Fitting a helical minibinder to an ester cyclase

An oily protein surface poses an awkward chemical problem. Burying it is favorable, but nonpolar side chains offer little of the directionality that holds a partner in one orientation. The site considered here, on an ester cyclase from Anaerolineae, was largely of this kind, spread over helices and loops.

The target sequence: MSTEQNKAVVRRFIEQVLNTKDVALVDELMAPDYVNHLMPGGREGFKQFVTMMPSAFPDLKWDLNIEHLIAEGDYVVVRATMHVTNAGKEASGSGLGEYRVVNGKIAEDWPISIGAELMQQVGVALPG

The starting binder, 73 residues long: MLKELAEKLEKMKDGPEEDYVEYIEEYMKDNKLSPRTQVLLFFIIMFIRQNPPNHAEVGTSLIEQILEKLEDQ

A model of the two together, with the target as the first chain:
């Protein structure tokens, strides 16, 4: 797979799965042995997390706006601005995420570095 | 019950992060949890992995805070 094809896979994942909270493309874009280095449960754990979110936090919304993608070999690094709102609170920030893409599917995921912090700022995770 | 989870995790605080996370995962599998509780436990695991030096202290503190909020409802 070319680096441009790998970038396209990651762009589709961010725009059509993460930003939409829609798991319809998960089996197409994520490998069966997908590993997320923060979230437990692999590909099925990811689906559970995303499908339960509207019931768990009905006011929670997030959006990742891709600033740029850098790819080498199987790896894609994304710089994105993430904006989060929940229950009248909002937070935003920029960070880096990393993906390993194999045979057109995301096999490994190092989530955007600021994600957990932004969720805490809008009240999804409890303050420490 | 989440109180039992918090008590068990406190007893595991000197052990490796992997055992702590694995216990939370097994607890989620073996129990019927509300969607809110499941999402919060996912976030607890993610937060622990992002701050690995003090995983047990962070995890126990977060679970106790969740219990506090649930008792207020």

Every structure and outcome below was computed from a structural model, and none was measured. Each candidate was compared with the template, the best design up to that point. The starting binder had no reliable placement on the target.

The first candidate carried Q38→M, R49→Y and L62→K, and its predicted target affinity was lower than the template's. Neither design docked convincingly, so no contacts could explain the drop. The edits were discarded.

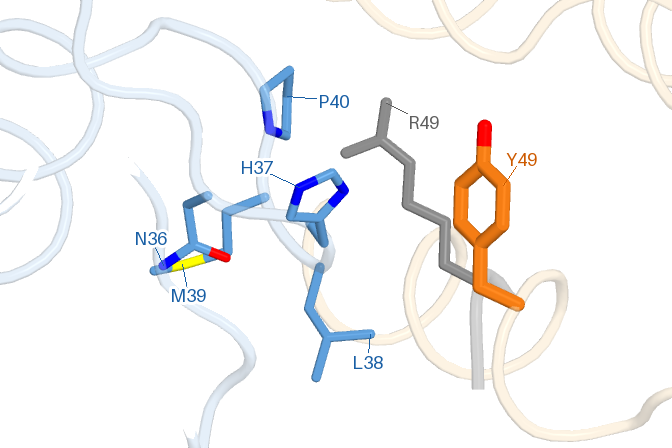
R49→Y near target residues N36 to P40, with the old side chain gray, the new one orange and the target's residues blue. These views use one predicted model apiece and draw its polar contacts as dashes; the description keeps to bonds found in a majority of the models.

Introduced together, E25→K, L40→M and F43→Y were a neutral change for predicted binding. A charge reversal in helix 2 and conservative swaps in helix 3 left the pose uncertain, and the template stayed.

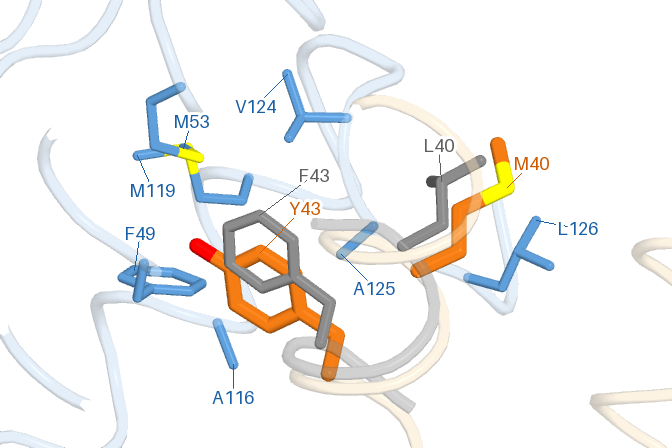
F43→Y and L40→M with target F49, M53, A116, M119 and V124 to L126.

For E25→K with R36→I, the model indicated impaired binding. Both edits altered charge, but without a dependable pose the cause was unclear. Neither was kept.

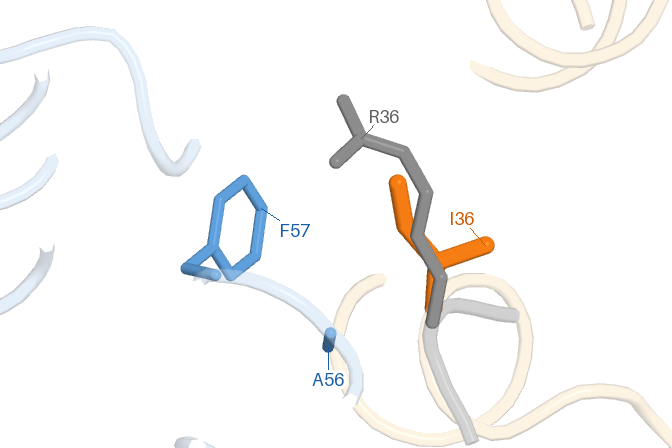
R36→I beside target A56 and F57.

The F43→L, F47→I and I66→M variant was expected to be about as able to bind as the template. It did settle into a pose, with binder L43 against target F49, A116 and A125, binder I47 against target Q120, and binder M66 against target L126. These contacts brought no clear advantage, so the edits were left behind.

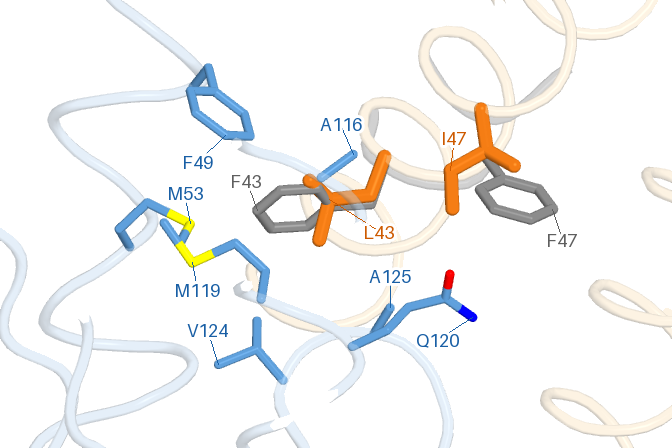
F43→L and F47→I among target F49, M53, A116, M119, Q120, V124 and A125.

With F42→K and I66→L, predicted affinity was lower. The pose was unresolved before and after, so any cost of replacing a helix 3 aromatic with a charge could not be traced to a contact. The starting binder remained the template.

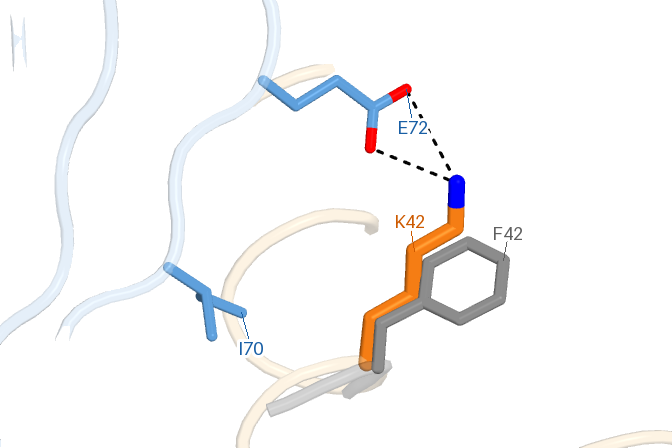
F42→K near target I70 and E72, with the old binder laid onto the new pose.

Together, I45→V, L62→Y and I66→L were a predicted improvement for binding, and the binder now took a defined position. Its V45, in helix 3, rested on target P40. In helix 4, Y62 hydrogen-bonded to target Q120 and lay against target L126 and G128, while binder L66 only grazed L126. Tyrosine may have suited this spot by pairing a broad ring with a directional hydroxyl, though its share of the gain was not isolated. This became the template.

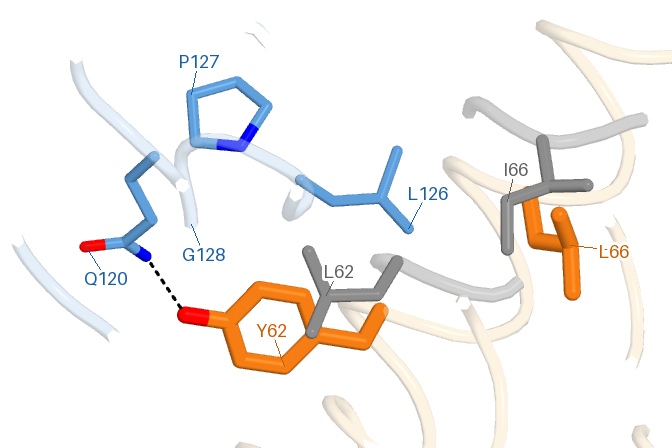
L62→Y and I66→L with target Q120 and L126 to G128.

Model output for S61→H and E71→G pointed to greatly improved binding. Binder S61 had made no lasting contact, whereas the longer histidine reached from helix 4 to hydrogen-bond with the backbone of target G128. Binder loop position 71 stayed off the interface, but elsewhere binder M28 met target P40 and binder I44 met target L126. The pair may have helped seat the binder, and both edits were carried forward.

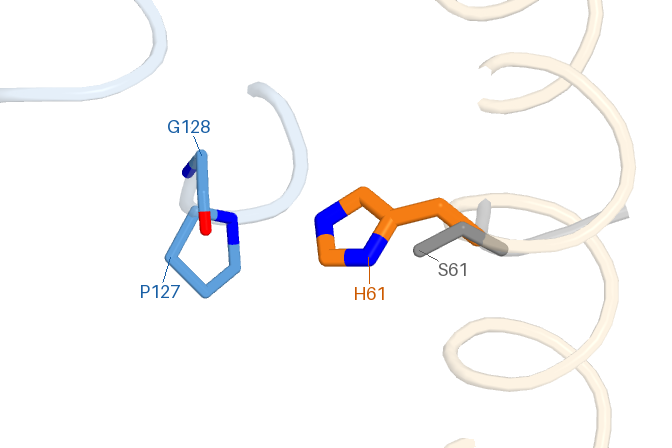
S61→H beside target P127 and G128.

The Q65→R and L66→F variant was predicted to be far less able to bind. Binder Q65 had packed against target L126 and P127 and hydrogen-bonded to the P127 backbone, but arginine only skimmed them. Phenylalanine at binder position 66 made no more of target L126 than leucine had. The bulkier pair perhaps fitted this target tail poorly, and it was dropped.

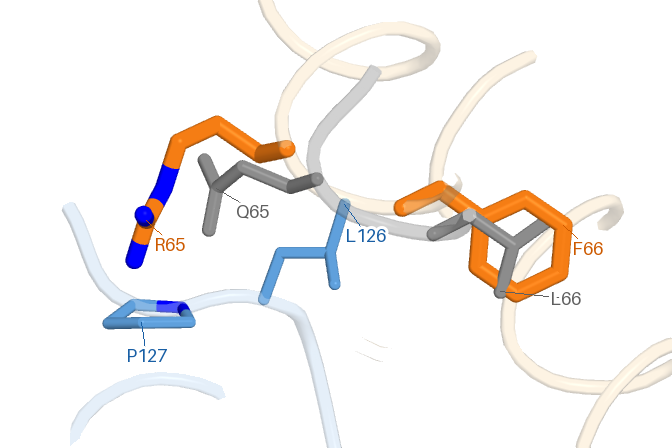
Q65→R and L66→F next to target L126 and P127.

For V39→I, F42→H and Y62→L, computed affinity was much lower. Binder I39 kept valine's contacts with target M52, M53, A56 and F57 and added F49. However, the more polar histidine at binder position 42 gave up target M39 and G45, and leucine at 62 lost target G128 and the hydrogen bond to Q120. Binder I44 and Q65 also slipped off target L126. The losses apparently outweighed the gains, and the template stood.

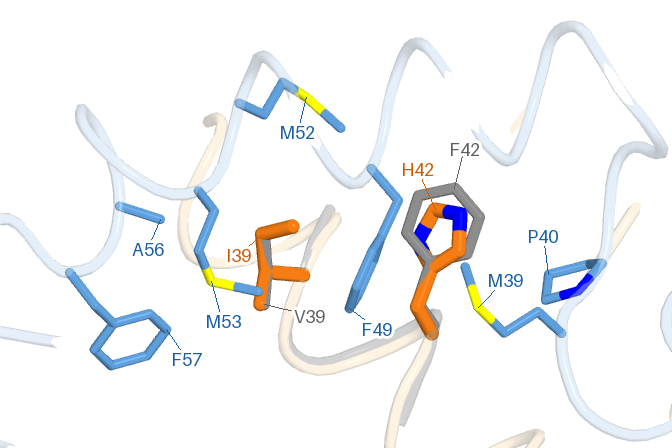
V39→I and F42→H with target M39, P40, F49, M52, M53, A56 and F57.

Introducing R36→K and Q65→K was an improvement for modelled binding. At the start of helix 3, lysine gave up arginine's hydrogen bond to the backbone of target A56 but packed on A56 and F57. Binder K65 likewise lost its bond to target P127 while staying against L126 and P127, and binder L66 closed onto L126. Those hydrogen bonds thus seemed dispensable, perhaps because lysine's flexible carbon chain covered the nonpolar surface well. Both lysines entered the template.

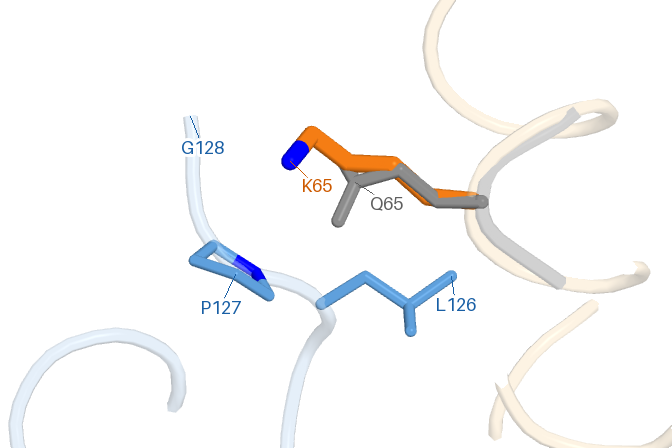
Q65→K alongside target L126, P127 and G128.

For I44→M and R49→L, the model showed severely impaired binding. Methionine at binder position 44 lost isoleucine's contact with target L126. Binder R49 had hydrogen-bonded to the backbone of target L38 and M39, while leucine, with no side-chain donor, could only lean on L38. Binder Y62 also lost its bond to target Q120, suggesting a disturbance beyond helix 3. The edits were set aside.

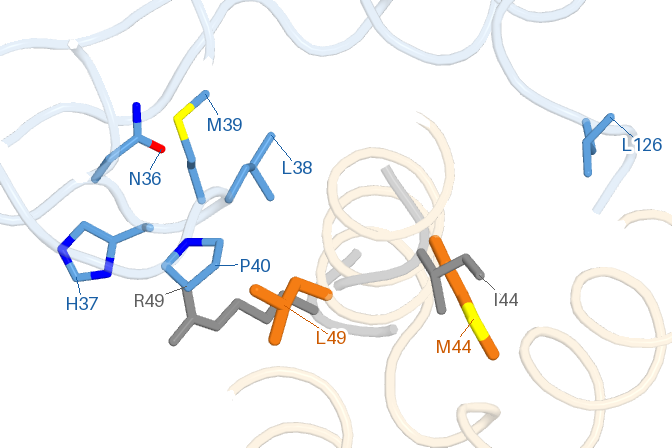
R49→L and I44→M with target N36 to P40 and L126.

The L40→I, V45→M and Y62→H variant was expected to be much less able to bind. Binder I40 made firmer contact with target L126 than leucine had, and binder M45 stayed on target P40. But the shorter histidine at binder position 62, like leucine earlier, lost target Q120 and G128, and binder F43 left target M53. This again suggested a role for tyrosine's reach, although other edits were present each time. The template was unchanged.

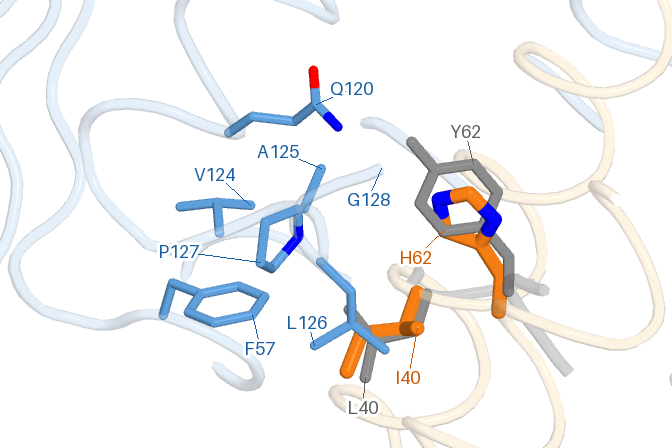
Y62→H and L40→I with target F57, Q120 and V124 to G128.

With D14→G, E25→V and E57→K, predicted affinity was lower. Binder positions 14 and 57 had no stable target contact either way. Valine at 25 still touched target P40 but could not make glutamate's hydrogen bond to the G41 backbone. Binder Q50 lost a bond to the backbone of target S113, while binder Q38 gained one to target Q48. These mixed shifts identified no single cause, and the edits were not kept.

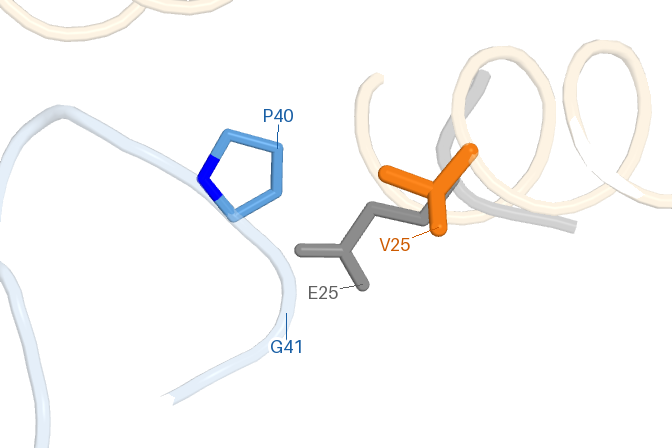
E25→V beside target P40 and G41.

Together, F43→V, R49→Y and H61→F were a major setback for predicted binding, and the binder no longer held a reliable pose. Its F43 had nestled among target F49, M53, A116, M119, V124 and A125, a patch that valine was probably too small to cover. Binder R49's backbone hydrogen bonds went too, while H61 had by then only brushed target P127 and G128. The template was retained.

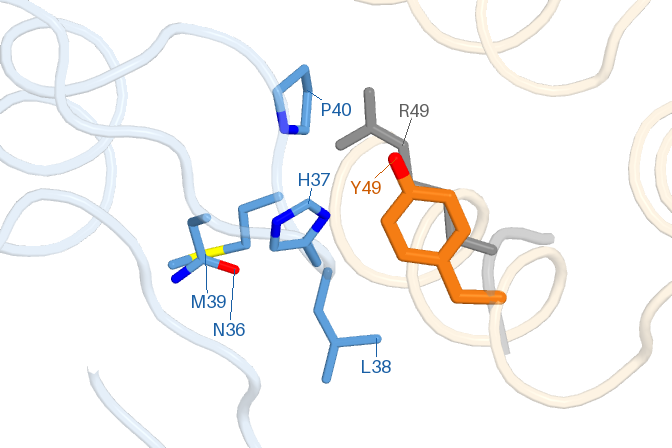
R49→Y near target N36, H37, L38, M39 and P40.

Model output for F42→M and H55→F indicated essentially unaltered binding. Methionine at binder position 42 kept target M39, P40 and F49 but let go of G45 and Q48, so a flexible nonpolar chain seemed an adequate substitute for the ring. Binder position 55 remained off the interface. With no clear gain, neither edit was adopted.

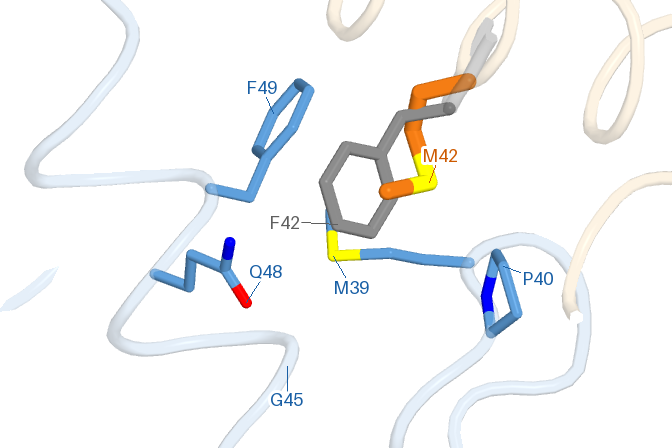
F42→M with target M39, P40, G45, Q48 and F49.

The F43→M and L66→M variant was predicted to be far less able to bind. Binder M43 reached target F49, A116 and M119 but lost M53, V124 and A125. Binder M66 kept leucine's contact with target L126, although binder I44, Y62 and K65 each lost some hold on the tail. Phenylalanine's broad ring probably bridged this patch better in the template's pose, and both edits were discarded.

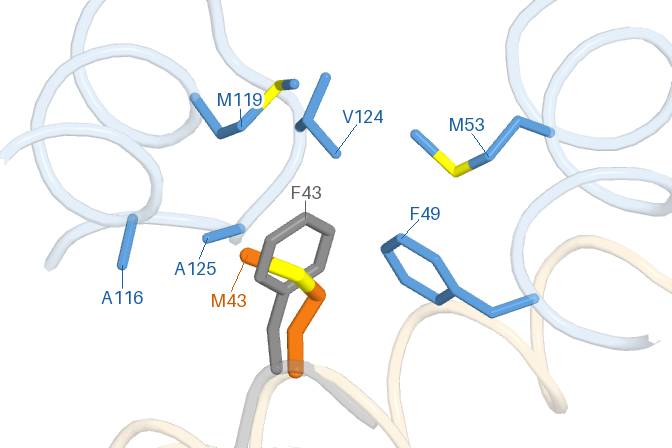
F43→M among target F49, M53, A116, M119, V124 and A125.

For E25→V, F42→M and P53→E, predicted affinity was higher. Binder V25 again kept target P40 without the G41 hydrogen bond, and binder M42 again held target M39, P40 and F49. Binder loop position 53 made no lasting contact. Elsewhere, binder V39 gained target F49 and binder L40 gained target L126, while binder R49 lost its bond to target M39. Since E25→V and F42→M had brought no gain in other combinations, the benefit may have come from P53→E or from the three together. All were kept.

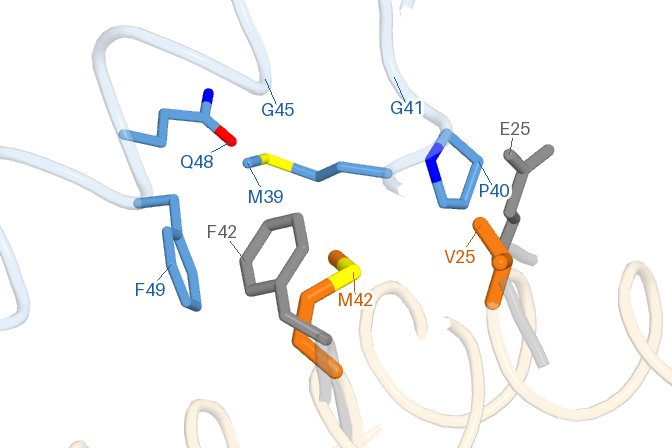
F42→M and E25→V with target M39, P40, G41, G45, Q48 and F49.

That candidate was the best overall, with a confidently modelled interface and far better predicted binding than the start. Its sequence: MLKELAEKLEKMKDGPEEDYVEYIVEYMKDNKLSPKTQVLLMFIVMFIRQNPENHAEVGTHYIEKLLEKLGDQ

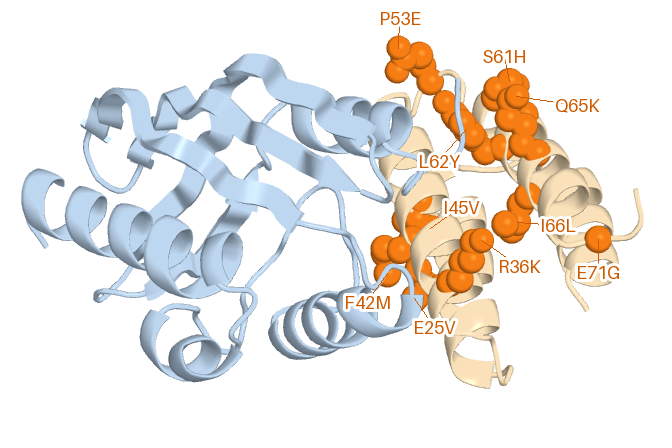
The final complex, with the target pale blue, the binder pale orange and side chains that differ from the start as orange spheres.

The predictions favored a nonpolar face on binder helix 3. Valine at 39 lay against the target's F49 to F57 stretch, phenylalanine or methionine at 42 covered target M39, P40 and F49, and phenylalanine at 43 bridged target F49 and M53 to A116, M119, V124 and A125. Binder L40, I44 and L66 gathered around target L126. The favored polar anchors were arginine at binder position 49, for the backbone around target L38, and tyrosine at 62, for target Q120. Lysines suited binder positions 36 and 65, and histidine at 61 came with a large predicted gain, though it did not remain a firm contact.

Once a pose was established, the predictions disfavored shrinking binder F43, replacing R49 or Y62, putting histidine at 42, and enlarging 65 and 66 together. Each of those changes came with other edits, so they are best read as cautions about combinations.